The target is the ATP-dependent Clp protease adapter protein ClpS from Rhodobacterales.

Target sequence: MALPLGNTRSMLSNVTLMADRKDNDDNDVGVALDVKPKTKRPPLYKVMILNDDFTPMEFVVMVLERFFGMSHAQSFELMLTVHKKGLAVVGVYSHEIAETKVAQVMDFAQRHQHPLQCTMEKE

Starting nanobody, numbered sequentially along the chain: QVQLVETGGGLVQAGGSLRLSCVASGGTSSIDIMGWFRQAPGKERDFVAGINLGDGTTYYQDSVKGRFTISRDNAKNTVYLQMNSLKPEDTAVYYCKARLPRDSENYVSYYVWGRGTLVTVSS

Structure prediction before any mutation:
């Protein structure tokens, strides 16, 4: 990807608040809350569609509609991004969901005889 | 590194047939898909047909289905395009193209083009 991942990292923070009433009760709030065990979030994964010159654009639109819940207009616009930029992020999910999405798209492309590729990477 | 050489172009009357060949050399075990694109005067290059060299899956532009057949001879590192029932609108320079698979850390496919072979279909 020509663009850096900086835009996606703006959503990540090591800071969080515990909603647990224990942390707000008796403790010096600063001490108990500064190192809350819940400040870490599970990693999220970007699911990406990669450009492939041997796959028809209409098939890419179908994939976006079917597996990522996009409208036809959204799918067409994102398909153009894939074509122009070489890839596009089509969703961000937990590890298990991202794996499922990748597997579904890859199986669908193979069954319909298209060499389209889908992959994931940690955000 | 990988080089592609097309042969078999020429002048043919409408309704006639031609067979194009594309021979790959240099590092050819790294190619996963080969195929054909064409460029008519004043137009962009358009996909025509492709074949997966591993499993033999074929891909076709709708306008050539039933008239064109792509095939391969892996022992000779060659793909063929049999063009039947040729029409004047099939007139173009036909280019062979190869896709090299990306590794798990590189999302951008590498492509190699041949120099092209001219097909002219007279009415």
């Amino acid at each position: 990807m020509a663009l850096p991942l900086g835009n996606t990292r703006s959503m990540l923070s090591n800071v969080t608040l515990m909603a647990d009433r224990k942390d707000n009760d008796d403790n010096d709030v600063g001490v108990a809350l500064d190192v809350k065990p819940k400040t870490k979030r599970p990693p999220l994964y970007k699911v990406m569609i990669l450009n492939d010159d041997f796959t028809p654009m209409e098939f890419v639109v179908m994939v976006l509609e079917r597996f990522f819940g996009m409208s036809h207009a959204q799918s067409f616009e994102l398909m153009l991004t894939v074509h122009k930029k070489g890839l596009a992020v089509v969703g961000v999910y937990s590890h298990e969901i991202a794996e499922t999405k990748v597997a579904q798209v890859m199986d669908f492309a193979q069954r319909h005889q298209h060499p389209l590729q889908c992959t994931m990477e940690k955000e | 590194q990988v080089q592609l050489v097309e042969t078999g172009g020429g002048l043919v009357q409408a309704g006639g047939s031609l067979r194009l060949s594309c021979v790959a050399s240099g590092g050819t075990s790294s190619i996963d898909i080969m195929g054909w694109f064409r460029q008519a005067p004043g137009k962009e290059r358009d996909f025509v047909a492709g074949i997966n060299l591993g499993d033999g899956t074929t891909y076709y532009q709708d306008s050539v289905k039933g008239r064109f057949t792509i095939s391969r001879d892996n022992a000779k590192n060659t793909v063929y395009l049999q063009m039947n029932s040729l029409k004047p609108e099939d007139t173009a320079v036909y280019y062979c193209k190869a896709r090299l698979p990306r590794d798990s850390e590189n999302y951008v496919s590498y492509y190699v083009w041949g120099r092209g072979t001219l097909v002219t279909v007279s009415s």

Every structure here is computed, and every gain, loss or tie is an estimate rather than a measurement.

## Design 1: R99D

What does reversing a charge in CDR3 with R99D do to the starting nanobody?

Result: The mutation is expected to hurt. Binder R99 forms a salt bridge with target D52, lies against F54 and hydrogen bonds to the backbone of P115. With aspartate, no reliable complex emerges. A negative charge facing the target's acidic D52 and D53 loop is a plausible cause.

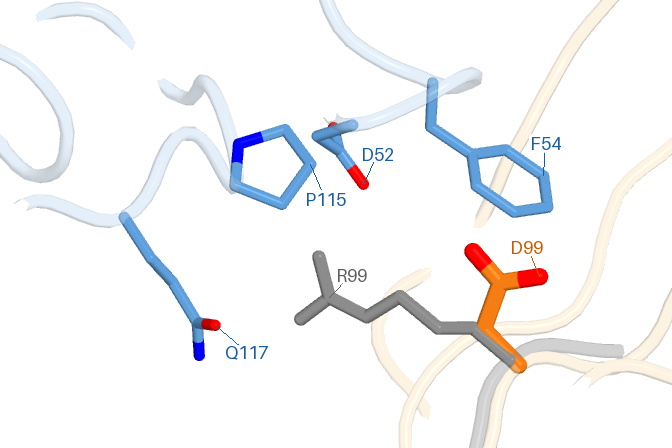
R99D laid onto the parent's pose near target D52, F54, P115 and Q117, with the old side chain gray, the new one orange and target residues blue. Here and below, any dashes link polar atoms that lie close in one sampled model; the text counts only contacts that most of the models share.

## Design 2: M34I, L53V, Y59F, R99S

What if M34I in CDR1, L53V and Y59F in CDR2, and R99S in CDR3 arrive together?

Result: This is a better predicted binder, and it becomes the parent. Binder F59 keeps the tyrosine's contacts with target Q113 and P115 but loses H114. S99 gives up the arginine's polar bonds and only grazes target F54. Binder position 34 loses its faint touch on F54, and position 53 has no lasting contact either way. Elsewhere, binder Y111 loses its hydrogen bond to target D52, and Y107 stops packing against target E121. These losses do not explain the gain, and no single mutation can take credit.

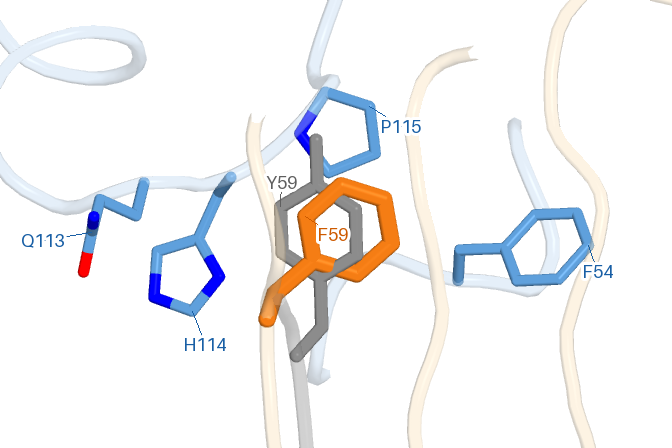
Y59F beside target F54, Q113, H114 and P115.

## Design 3: F59Y

How does the design respond when F59Y alone restores the hydroxyl in CDR2?

Result: It underperforms badly in silico. Binder F59 rests against target Q113 and P115, whereas the tyrosine version cannot be placed with confidence. The contacts offer no explanation, since tyrosine fits here in the starting design. Its effect may depend on the surrounding sequence.

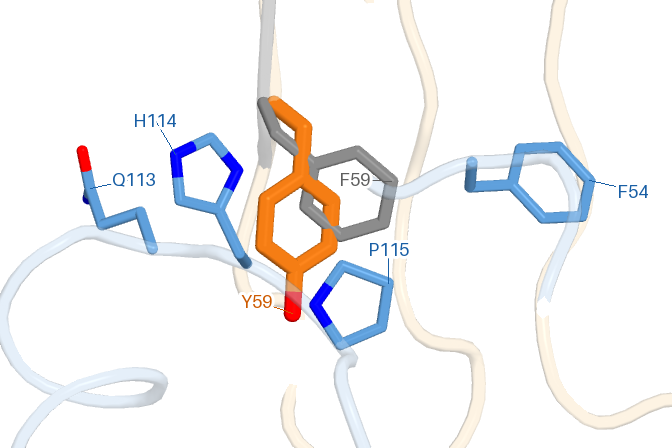
F59Y laid onto the parent's pose near target F54, Q113, H114 and P115.

## Design 4: F59L, S99L, Y107R, Y111N

Suppose F59L in CDR2 joins S99L, Y107R and Y111N in CDR3: what follows?

Result: The set is expected to reduce affinity sharply, and no dependable pose remains. In the parent, binder F59 meets target Q113 and P115, Y107 covers the target's strand residues M48, L50 and L87, and Y111 lies against target D53 and F54. S99 has little contact to lose. Removing these rings together probably costs much packing, though the blame cannot be divided.

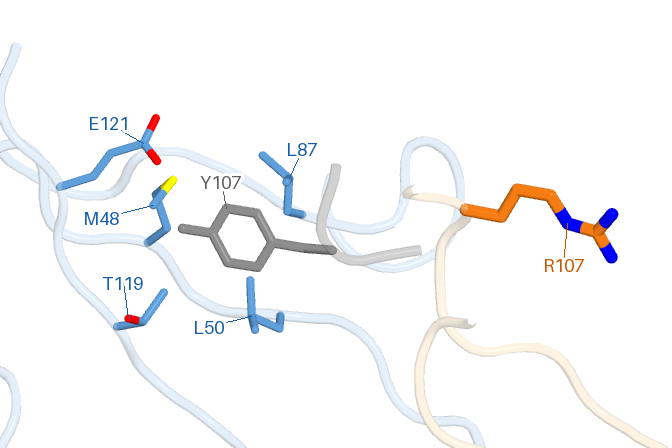
Y107R laid onto the parent's pose near target M48, L50, L87, T119 and E121.

## Design 5: Y107L

What happens when Y107L puts leucine in place of a CDR3 tyrosine?

Result: The design is a much poorer predicted binder. Binder Y107 packs against target M48, L50, L87 and T119 while hydrogen bonding to E121, and the leucine version yields no trustworthy complex. Tyrosine seems to suit a greasy patch with an acidic edge. Leucine supplies the grease but has no hydroxyl for the edge.

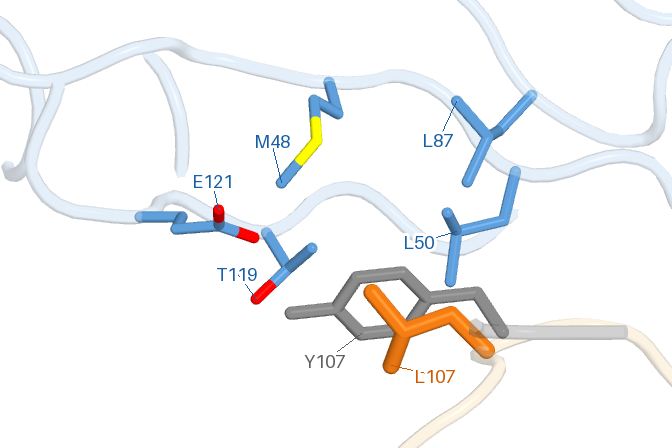
Y107L beside target M48, L50, L87, T119 and E121.

## Design 6: Y111E

And what of Y111E, further along CDR3?

Result: It is expected to hurt severely. Binder Y111 leans on target D53 and F54 and hydrogen bonds to the D53 backbone. With glutamate, the binding mode is uncertain. Losing the ring and bringing a negative charge toward an acidic loop could both contribute.

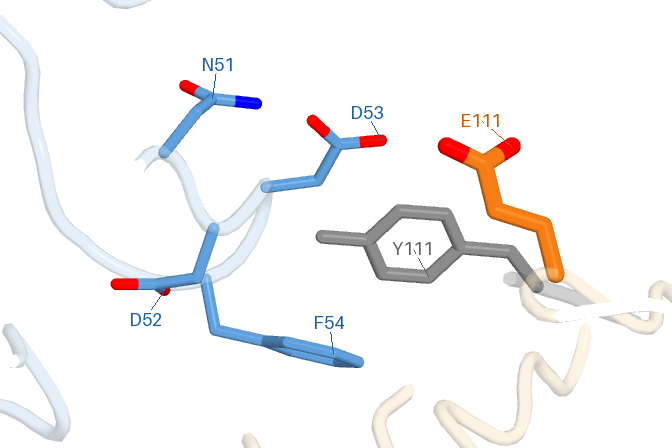
Y111E laid onto the parent's pose near target N51, D52, D53 and F54.

## Design 7: I33L, T57N, F59Y

How does I33L in CDR1 combine with T57N and F59Y in CDR2?

Result: The combination falls far short of the parent in silico, with no reliable placement. In the parent, binder I33 touches target F54 and P115, T57 touches Q113, and F59 touches Q113 and P115. F59Y alone does similar damage to this parent, so the other mutations need not be harmful themselves.

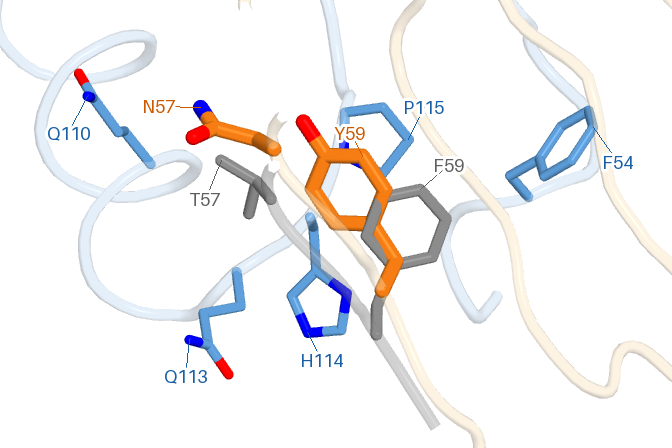
F59Y and T57N near target F54, Q110, Q113, H114 and P115.

## Design 8: I33L, F59Y, Y107L

What if I33L and F59Y are joined instead by Y107L in CDR3?

Result: This is a poorer predicted binder than the parent, although it does settle into a pose. Binder L33 retains target F54 and P115, and Y59 adds H114. L107 still covers target M48, L50 and L87 but loses T119 and the hydrogen bond to E121, which again suggests that the hydroxyl matters. Elsewhere, binder Y111 gains contacts with target N51 and D52, while binder T57 and K97 lose packing.

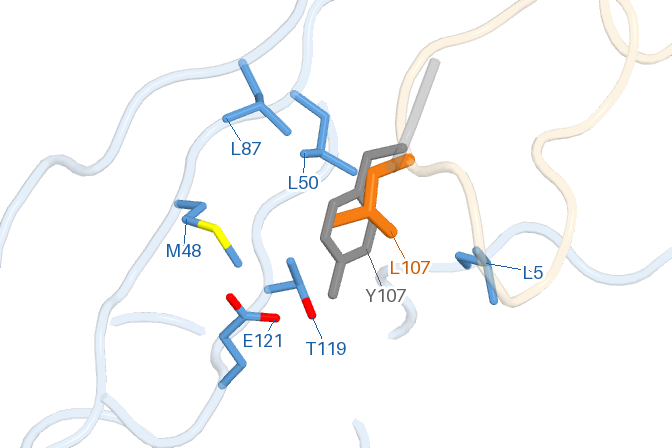
Y107L beside target L5, M48, L50, L87, T119 and E121.

## Design 9: S99M

What does a longer, uncharged side chain do in CDR3, with S99M?

Result: It is expected to enhance affinity greatly, and this design becomes the parent. Where binder S99 only brushes target F54, M99 packs against D52, although binder T57 slips away from target Q113. Methionine probably fills space that serine leaves empty, without the repulsion that aspartate would bring. Because the mutation comes alone, the gain belongs to it.

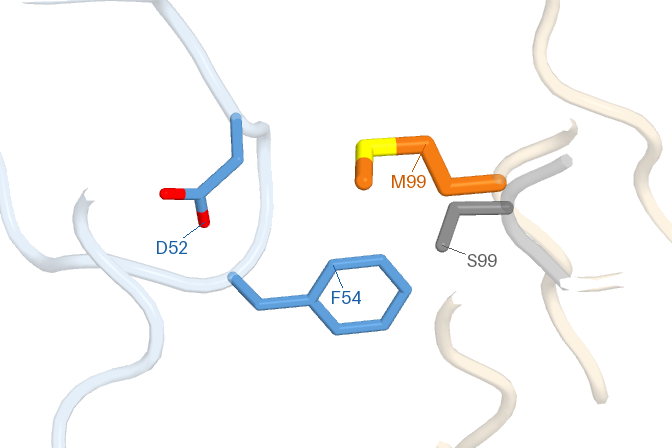
S99M beside target D52 and F54.

## Design 10: G35K

What comes of G35K, which gives a CDR1 glycine a long, charged side chain?

Result: The design underperforms by a wide margin in silico. Binder G35 is just within reach of target F54, and the lysine version has no credible pose. There may be too little room for lysine, even with acidic target residues nearby.

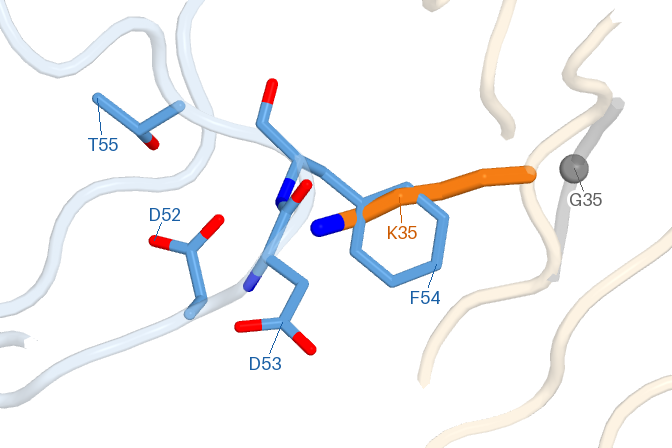
G35K laid onto the parent's pose near target D52, D53, F54 and T55.

## Design 11: N106Q

How does lengthening a CDR3 amide with N106Q play out?

Result: Predicted binding is about unchanged, so the parent stays. Both side chains merely skim target L87, which suggests a peripheral position. Meanwhile, binder F59 trades a contact with target H114, present in this parent, for one with F54.

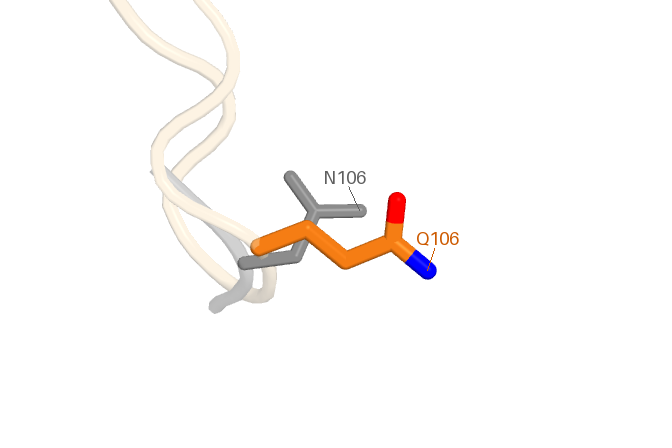
Close-up of N106Q, with no target residue near enough to draw.

## Design 12: I33L, F59Y, S109A

What do I33L and F59Y do in this parent, together with S109A in CDR3?

Result: The design outperforms the parent in silico and replaces it. Binder L33 keeps target F54 and P115, Y59 keeps Q113, H114 and P115, and position 109 has no persistent contact before or after. Binder K97 loses its packing against target F54. Nothing in these contacts explains the gain or singles out a mutation. F59Y, so costly in design 3, is evidently acceptable in this setting.

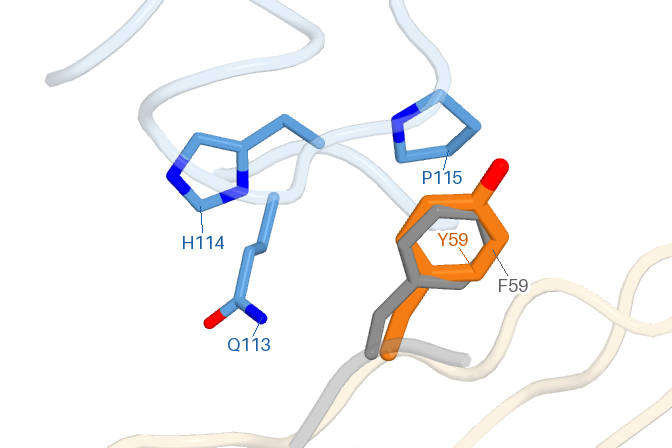
F59Y beside target Q113, H114 and P115.

## Design 13: T57N

What does T57N in CDR2 do on its own?

Result: It is expected neither to help nor to hurt, and is not kept. The pose shifts, but neither threonine nor asparagine holds a stable contact with the target, so this binder position seems to matter little here.

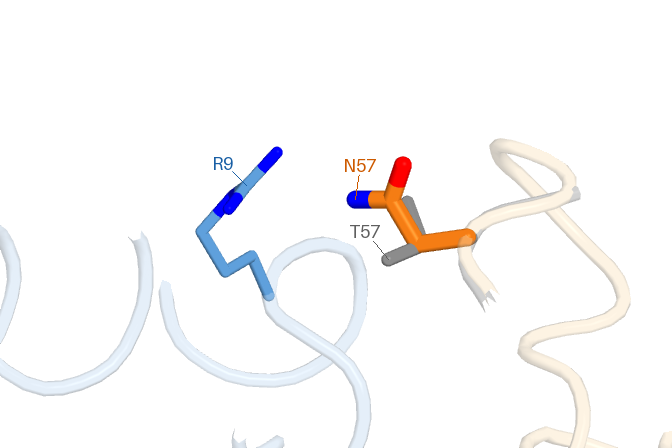
T57N near target R9, with the old binder laid onto the new pose.

## Design 14: D55T, D103T, S104P

What if D55T in CDR2 accompanies D103T and S104P in CDR3?

Result: The design roughly ties with the parent in silico, and the parent stands. None of these binder positions engages the target consistently, before or after, which may be why shedding negative charge and adding a proline has little net effect.

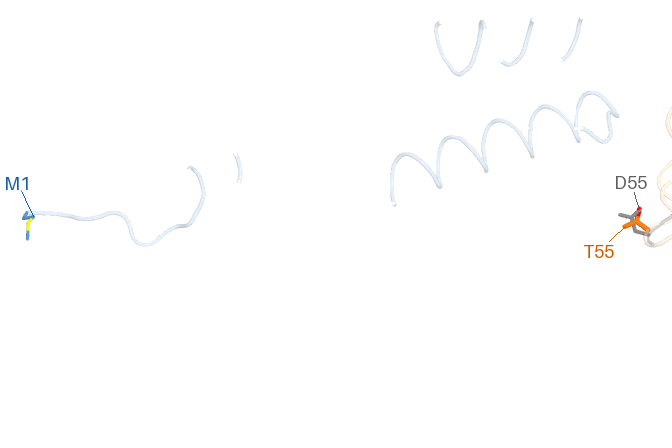
D55T near target M1.

## Design 15: Y59W, R102I, Y111S

How does Y59W in CDR2 fare alongside R102I and Y111S in CDR3?

Result: Predicted affinity drops steeply, and the complex cannot be modelled reliably. In the parent, binder Y59 lies along target Q113, H114 and P115. Binder R102 packs against target L50 and Q117, and R102 and Y111 hydrogen bond to the backbones of target N51 and D53, respectively. Isoleucine cannot donate such a bond from its side chain, serine is probably too short, and tryptophan may crowd its site. Any of these could be responsible.

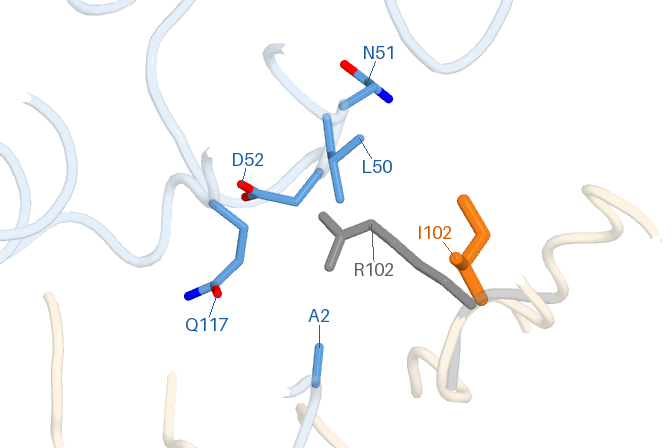
R102I laid onto the parent's pose near target A2, L50, N51, D52 and Q117.

## Design 16: I34N, S104F, Y107K, Y111K

What is the effect of I34N in CDR1 with S104F, Y107K and Y111K in CDR3?

Result: This is a far poorer predicted binder, with no convincing pose. In the parent, binder I34 hardly reaches target F54 and S104 makes no regular contact, but Y107 and Y111 both pack and hydrogen bond. Lysines might seem apt near target E121 and D53, yet they probably cannot replace the rings. I34N could also unsettle the fold, since that position usually points into a nanobody's core.

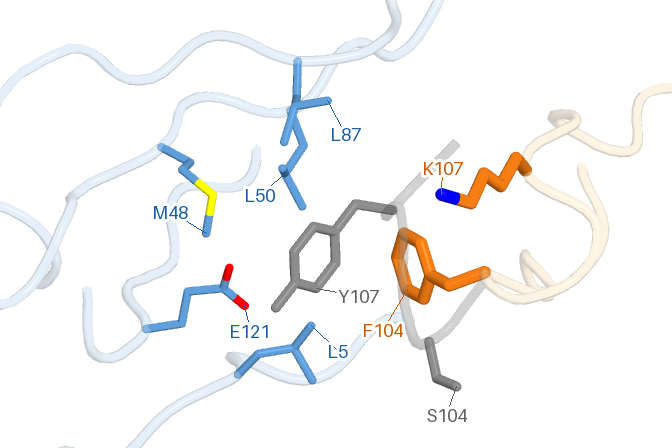
Y107K and S104F laid onto the parent's pose near target L5, M48, L50, L87 and E121.

## Design 17: P101K

What happens when P101K exchanges a CDR3 proline for lysine?

Result: Affinity is expected to stay much the same, and the parent is retained. Neither residue maintains contact with the target. Elsewhere, binder K65 gains a hydrogen bond to target Q113, while binder F37 loses target D53 and binder R102 loses target Q117. These changes may offset one another.

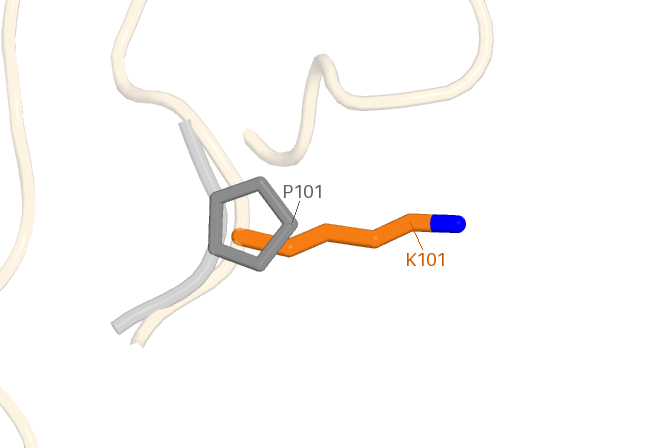
P101K with the old binder laid onto the new pose and no target residue near enough to draw.

## What this target wants

Design 12 is the best overall, a far better predicted binder than the start, with a confidently modelled interface. It carries I33L, M34I, L53V, R99M and S109A, and position 59 has returned to tyrosine.

Final sequence: QVQLVETGGGLVQAGGSLRLSCVASGGTSSIDLIGWFRQAPGKERDFVAGINVGDGTTYYQDSVKGRFTISRDNAKNTVYLQMNSLKPEDTAVYYCKAMLPRDSENYVAYYVWGRGTLVTVSS

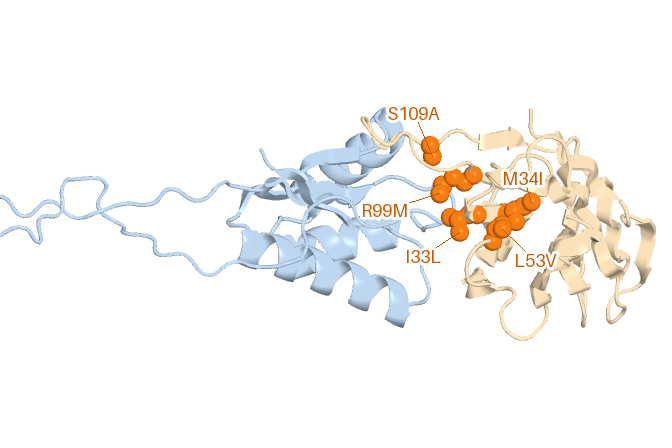
The final complex, with the target pale blue, the binder pale orange and side chains that differ from the start as orange spheres.

The predictions favor hydrophobic and aromatic side chains around the target's loops. Binder L33 and framework residues F37 and F47 gather around target F54, while binder Y59 lines Q113, H114 and P115. Phenylalanine also serves at 59, and the preference depends on the rest of the sequence.

In CDR3, they favor tyrosine at 107, to cover target M48, L50 and L87 and bond to E121, and at 111, to hold target D53. Methionine at 99, against target D52, gives the clearest single gain. Binder K97 supplies a salt bridge to target D53 and R102 a hydrogen bond to the N51 backbone, though neither is tested alone.

The predictions argue against acidic residues at binder positions 99 and 111, lysine in place of G35, and replacing either Y107 or Y111. The substitutions tried at binder positions 55, 57, 101, 103, 104 and 106 make little difference when the main contact residues are left intact.